Scientist: The target is a GIY-YIG domain-containing protein from Gammaproteobacteria: MTEPVIWQLYMVQTAAGALYTGITLDVIRRFRQHQQGTGAKALRGKGPLSLQYSSVVGSRAAASRLEYQVKQLTRGKKLQIIASQPASLADWLTQNG

The starting antibody Fv is: VH: QVQLQESGPGLVKPSETLSLTCTVSGFSVSDHFLHWVRQAPGKGLEWLGVIIPPGYTAYNTPFTSRLTISVDTSKNQFSLKLSSVTAADTAVYYCARFDAKVLDHWGQGTLVTVSS VL: EIVLTQSPDFQSVTPKEKVTITCRASQSVSTALHWYQQKPDQSPKLLIKHATTLDSGIPSRFSGSGSGTDFTLTINSLEAEDAATYYCQQNIDLPLTFGQGTKLEIK

With each chain numbered sequentially, where do they meet?

Colleague: Mainly along a target helix carrying Leu79 to Ser84, the loop from Gln85 to Ser88, and helical residues from Asp91 to Asn96. VH covers the first helix and reaches nearby strands, VL extends from target Ala83 to Asn96, and both meet the loop. These structures are computed, and every binding change reflects how a structure prediction model rates a variant's interface, with nothing measured.

Scientist: What does VL p.Asn91Asp do?

Colleague: It ranks far worse than the start. In CDR-L3, Asn91 hydrogen-bonds to the backbone of target Ser84, and the variant cannot be placed reliably. Aspartate has a similar shape but adds charge and cannot donate a hydrogen bond, which probably suits that backbone poorly.

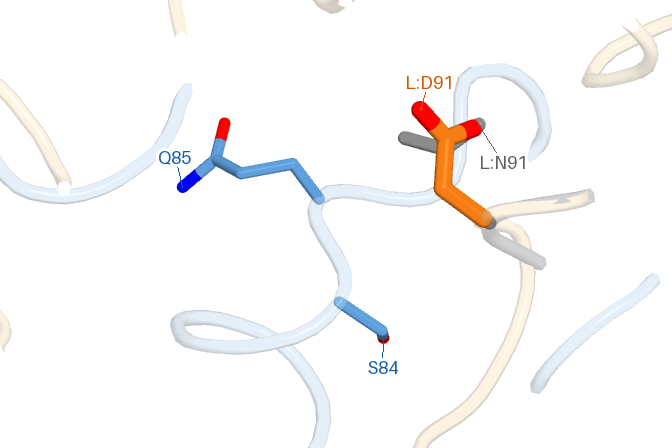
VL p.Asn91Asp laid onto the starting pose, with the old side chain gray, the new one orange, and target Ser84 and Gln85 blue. These views use one predicted model apiece and draw its polar contacts as dashes; the description keeps to bonds found in a majority of the models.

Scientist: And VH p.Pro54Gln + VL p.Leu94Arg?

Colleague: The pair is predicted to bind far more weakly. VH Pro54 only grazes target Gln13, while VL Leu94 rests against target Ala83 and Ser84. No dependable arrangement emerges afterward. A long, charged arginine may fit badly against those small residues, but either replacement could be responsible.

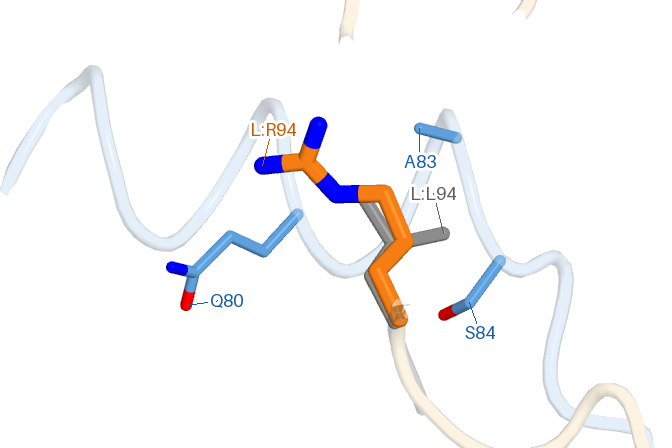
VL p.Leu94Arg laid onto the starting pose, beside target Gln80, Ala83 and Ser84.

Scientist: How about VH p.Ala100Pro?

Colleague: It ranks about the same, so the start remains the best design so far. Neither residue at this CDR-H3 position keeps a steady hold on the target. VL Asn91 gains a hydrogen bond to the target Gln85 backbone, without evident benefit.

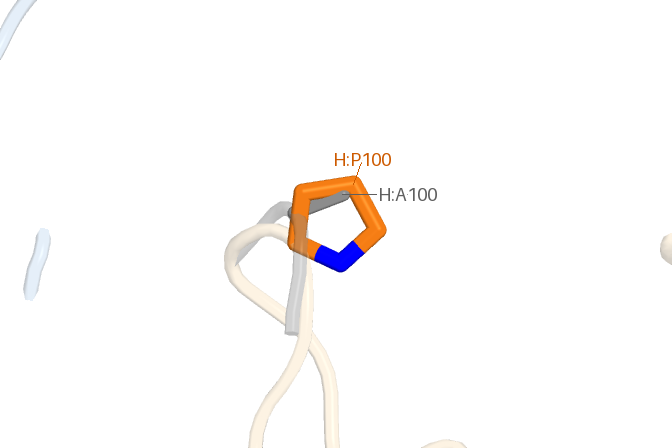
VH p.Ala100Pro, with no target residue near enough to draw.

Scientist: What happens with VL p.Ile92Val?

Colleague: It underperforms badly in silico. Ile92 in CDR-L3 lies against target Pro86 and hydrogen-bonds through its backbone to target Ser84. With valine, the complex becomes uncertain. Losing just one carbon may leave the side chain too short to sit snugly on the loop.

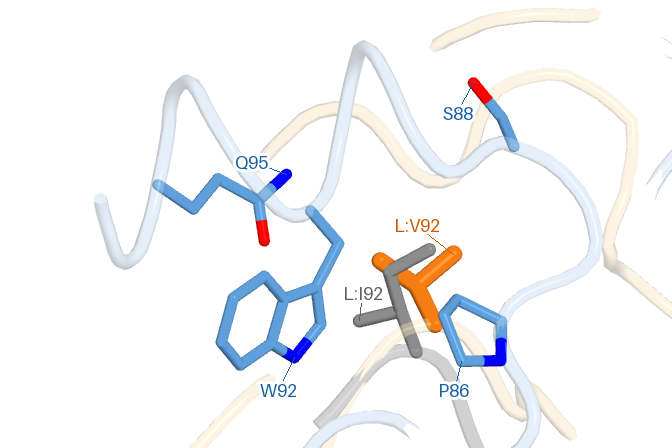
VL p.Ile92Val with target Pro86, Ser88, Trp92 and Gln95.

Scientist: And VH p.Phe98Ser?

Colleague: That is predicted to diminish binding greatly. The CDR-H3 phenylalanine leans on target Gln85, whereas the serine variant has no trustworthy placement. A small hydroxyl side chain presumably cannot replace the ring's broad surface.

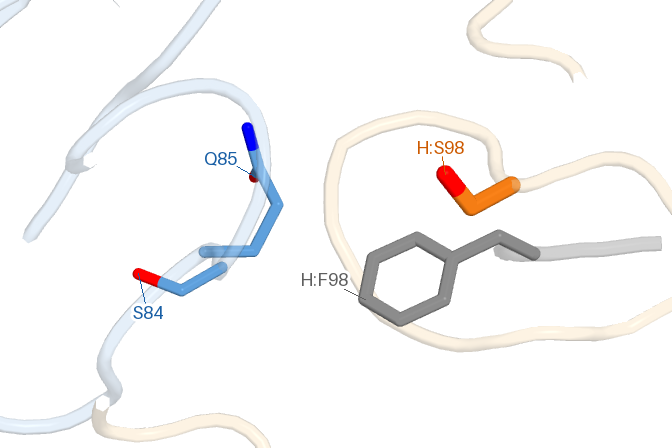
VH p.Phe98Ser near target Ser84 and Gln85.

Scientist: What about VH p.Tyr56Phe + VL p.Asp93Asn?

Colleague: This variant ranks far better and becomes the best design so far. VH position 56, in CDR-H2, sheds its hydroxyl and stays against hydrophobic target Leu79. VL Asp93 hydrogen-bonds to target Trp92 and Asn96, while neutral Asn93 bonds to target Gln95 and Asn96. Nearby, VL Gln27 and Ile92 gain packing against target Gln95 and Ser88 respectively, and VL Ser30 loses its hold on target Asp91. A less polar ring and an amide that both donates and accepts hydrogen bonds are plausible advantages, but their shares cannot be separated.

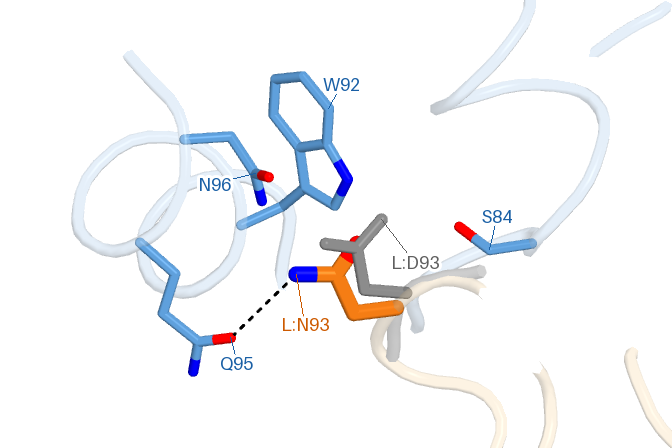
VL p.Asp93Asn with target Ser84, Trp92, Gln95 and Asn96.

Scientist: With those two carried forward, how does VL p.Leu94His fare?

Colleague: It is predicted to bind far worse. Leu94 in CDR-L3 now nestles against target Gln80, Ala83 and Ser84, and histidine leaves the docking unresolved. This helix face seems to prefer an aliphatic side chain to a polar one, consistent with the earlier arginine variant.

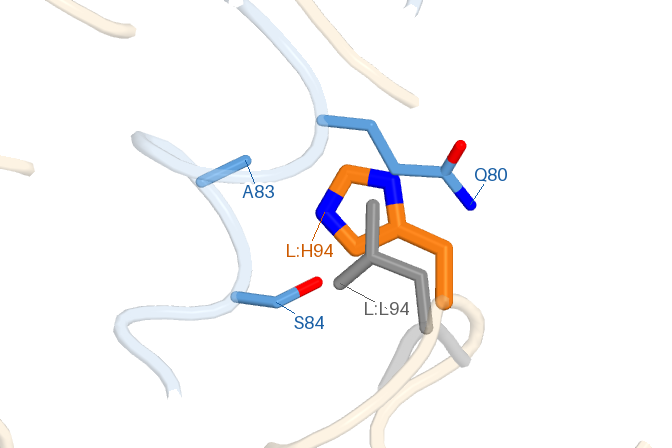
VL p.Leu94His beside target Gln80, Ala83 and Ser84.

Scientist: And VH p.Pro54Ser?

Colleague: It is predicted to bind more tightly and is carried forward. Both residues merely brush target Gln13, so direct contact doesn't explain the gain. Removing proline may let CDR-H2 settle differently. VH Phe33 and Phe56 gain contact with target Ala83, and VH Lys101 bonds to the target Gln85 backbone, although other contacts go, including the backbone hydrogen bond from VH Pro53 to target Gln52.

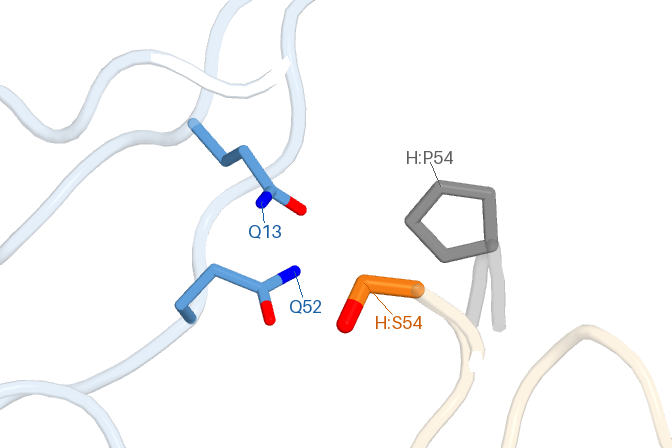
VH p.Pro54Ser near target Gln13 and Gln52.

Scientist: What comes of VH p.Phe98Thr + VL p.Asn91Ser?

Colleague: Together they rank far worse than the best design so far. There, VH Phe98 covers target Gln85, and VL Asn91 hydrogen-bonds to the backbone of target Ser84 and Gln85. The variant yields no credible complex. Both smaller side chains may fall short of their partners, though the blame cannot be divided.

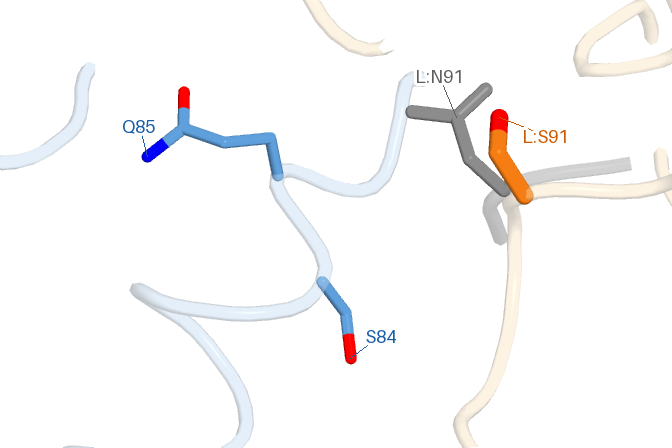
VL p.Asn91Ser with target Ser84 and Gln85.

Scientist: How about VH p.Phe33Trp + VH p.Phe56Tyr?

Colleague: That combination underperforms in silico. In CDR-H1, tryptophan keeps phenylalanine's contacts with target Ile82, Ala83 and Gln85, reaches target Gln52, and hydrogen-bonds to the target Ile82 backbone. VH Tyr56 retains contact with target Leu79 and Ala83, but VL Asn91 loses its bond to the target Ser84 backbone. The larger ring or the restored hydroxyl may cost more than the added contacts provide.

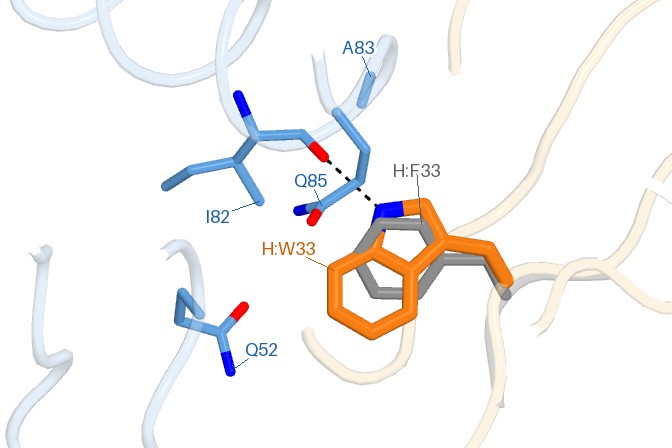
VH p.Phe33Trp among target Gln52, Ile82, Ala83 and Gln85.

Scientist: And VH p.Ser54Asp?

Colleague: It is predicted to bind much more weakly. Serine only skims target Gln13, yet aspartate leaves the antibody's position in doubt. So light a contact explains little, though a negative charge may be costly at this edge of the interface.

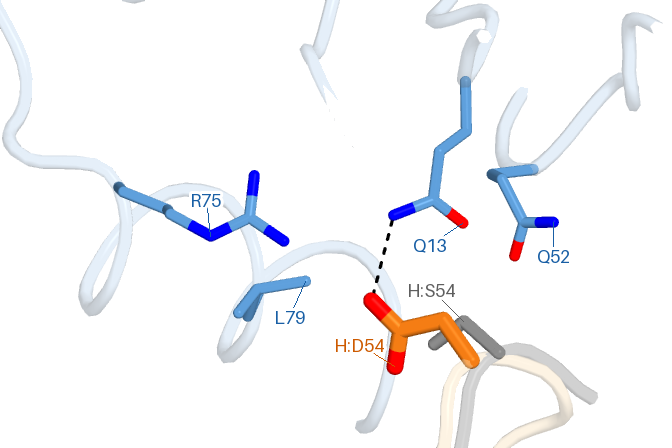
VH p.Ser54Asp with target Gln13, Gln52, Arg75 and Leu79.

Scientist: What does VL p.Ser30Arg do?

Colleague: It ranks far worse. Ser30 in CDR-L1 makes only glancing contact with target Ser88 and Asp91. Arginine could in principle pair with that aspartate, but no reliable structure supports this. Its bulk may be hard to accommodate.

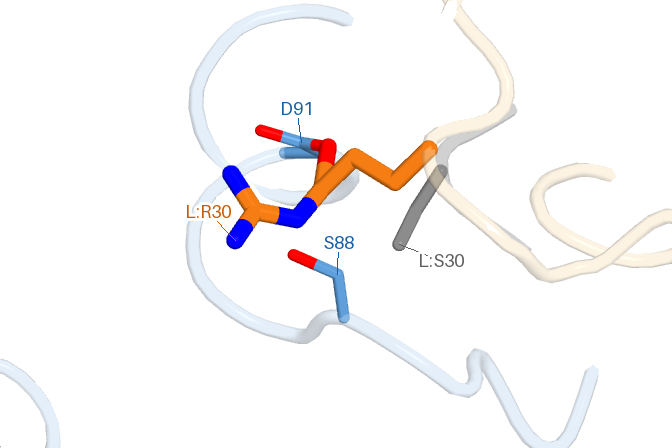
VL p.Ser30Arg near target Ser88 and Asp91.

Scientist: And VL p.Ser30Leu + VL p.Thr31Ser?

Colleague: The pair is predicted to diminish binding sharply. VL Ser30 sits lightly by target Ser88 and Asp91, and VL Thr31 by target Ala87; the new contacts cannot be assigned with confidence. Crowding at VL position 30 would fit both leucine and arginine, although losing threonine's methyl group could also matter.

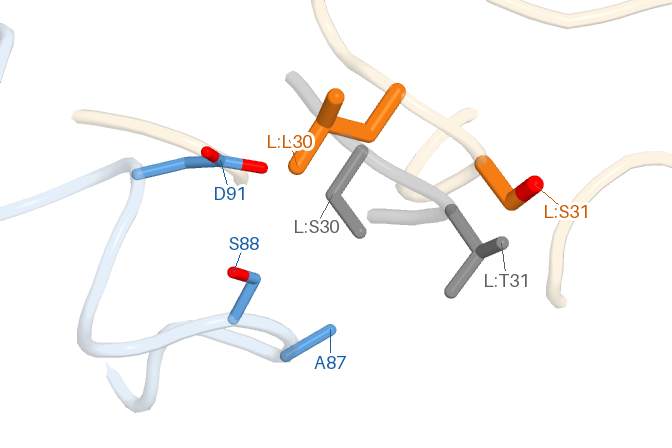
VL p.Ser30Leu + VL p.Thr31Ser beside target Ala87, Ser88 and Asp91.

Scientist: How does VH p.Phe56Met compare?

Colleague: It underperforms by a wide margin in silico. Phenylalanine spans target Leu79 and Ala83, while methionine keeps only Leu79. VH Ile52 also loses target Ala83. Hydrogen bonds come and go elsewhere, including a new one between VH Ser54 and target Gln13. A flat, rigid ring probably covers this hydrophobic patch better than a flexible chain.

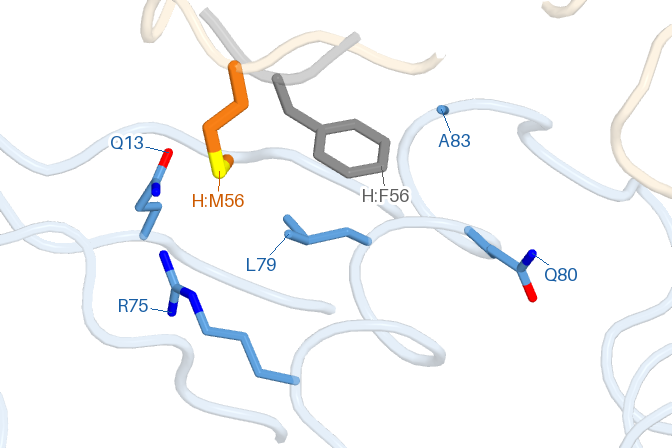
VH p.Phe56Met with target Gln13, Arg75, Leu79, Gln80 and Ala83.

Scientist: What about VH p.Phe33Asn + VL p.Ile92Gln?

Colleague: This is predicted to boost binding and becomes the best design so far. VH Asn33 trades the ring's contacts with target Ile82, Ala83 and Gln85 for hydrogen bonds to the backbone of Ile82 and Ala83. VL Ile92 lies against target Pro86, Ser88 and Asp91; glutamine keeps the Pro86 contact and bonds to the backbone of target Ala87 and Ser88. Elsewhere, VH Ile52 regains target Ile82 and VH Phe56 reaches target Gln80. Both amides appear to suit exposed backbone, though neither can be credited alone.

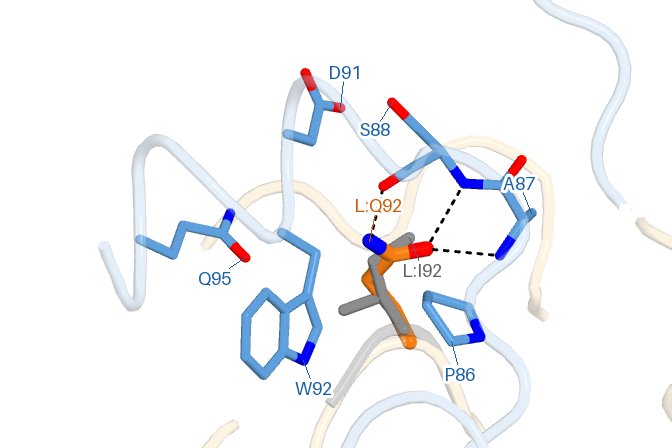
VL p.Ile92Gln with target Pro86, Ala87, Ser88, Asp91, Trp92 and Gln95.

Scientist: And VH p.Phe98Arg + VL p.Ser30Thr?

Colleague: That variant is predicted to bind worse. Arginine still lies along target Gln85, and threonine presses more closely than serine on target Ser88 and Asp91. However, hydrogen bonds disappear between VH Asn33 and the target Ala83 backbone, and between VL Ser28 and target Asp91. Either replacement might nudge these partners out of alignment.

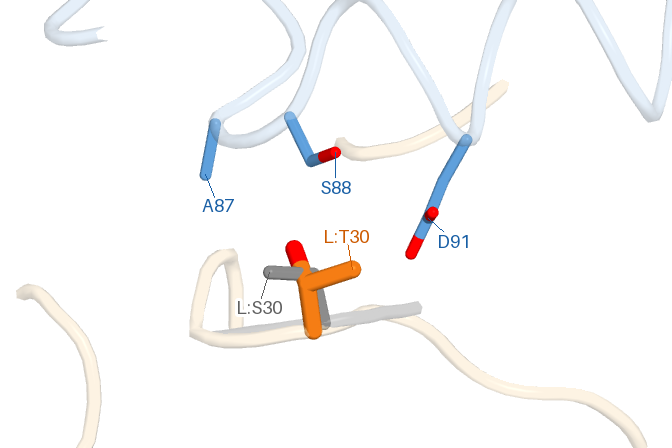
VL p.Ser30Thr near target Ala87, Ser88 and Asp91.

Scientist: Which design ranks best overall?

Colleague: The one carrying VH p.Phe33Asn + VH p.Pro54Ser + VH p.Tyr56Phe + VL p.Ile92Gln + VL p.Asp93Asn. It ranks far better than the start, and its interface is predicted with confidence: VH: QVQLQESGPGLVKPSETLSLTCTVSGFSVSDHNLHWVRQAPGKGLEWLGVIIPSGFTAYNTPFTSRLTISVDTSKNQFSLKLSSVTAADTAVYYCARFDAKVLDHWGQGTLVTVSS VL: EIVLTQSPDFQSVTPKEKVTITCRASQSVSTALHWYQQKPDQSPKLLIKHATTLDSGIPSRFSGSGSGTDFTLTINSLEAEDAATYYCQQNQNLPLTFGQGTKLEIK

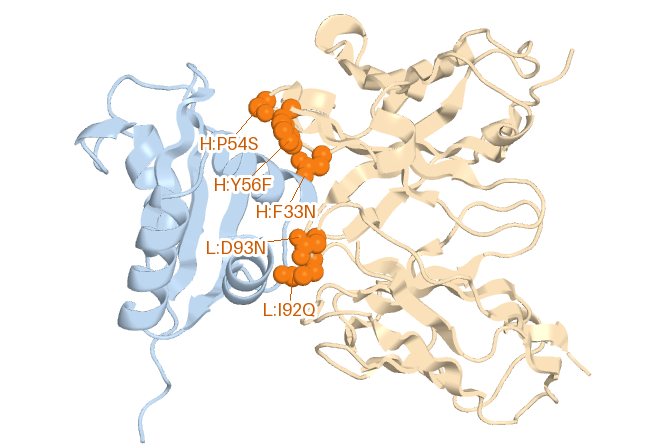
The whole final complex, with the target pale blue, the binder pale orange, and side chains that differ from the start as orange spheres.

Scientist: So what does this target want from a binder?

Colleague: The predictions favor hydrophobic cover for the target helix from Leu79 to Ser84, supplied by an aromatic ring at VH Phe56 and aliphatic chains at VH Ile52 and VL Leu94. At target Gln85 they favor the ring of VH Phe98. VH Lys101 also lies there and bonds to the backbone of target Ser54 and Pro86, although no variant tests it or VH Ile52.

Around that packing, they favor neutral amides. VH Asn33, VL Asn91 and VL Gln92 hydrogen-bond to the target backbone between Ile82 and Ser88, and VL Asn93 engages target Trp92, Gln95 and Asn96, with VL Ser28 bonding to target Asp91 and Gln95 alongside. Several of these preferences rest on paired replacements.

At the edges, VH position 54 and VL position 30, small, uncharged serine ranks best. The predictions argue against aspartate at VH 54 or VL 91, methionine at VH 56, valine at VL 92, small side chains at VH 98, bulky polar ones at VL 94, and extra bulk at VL 30.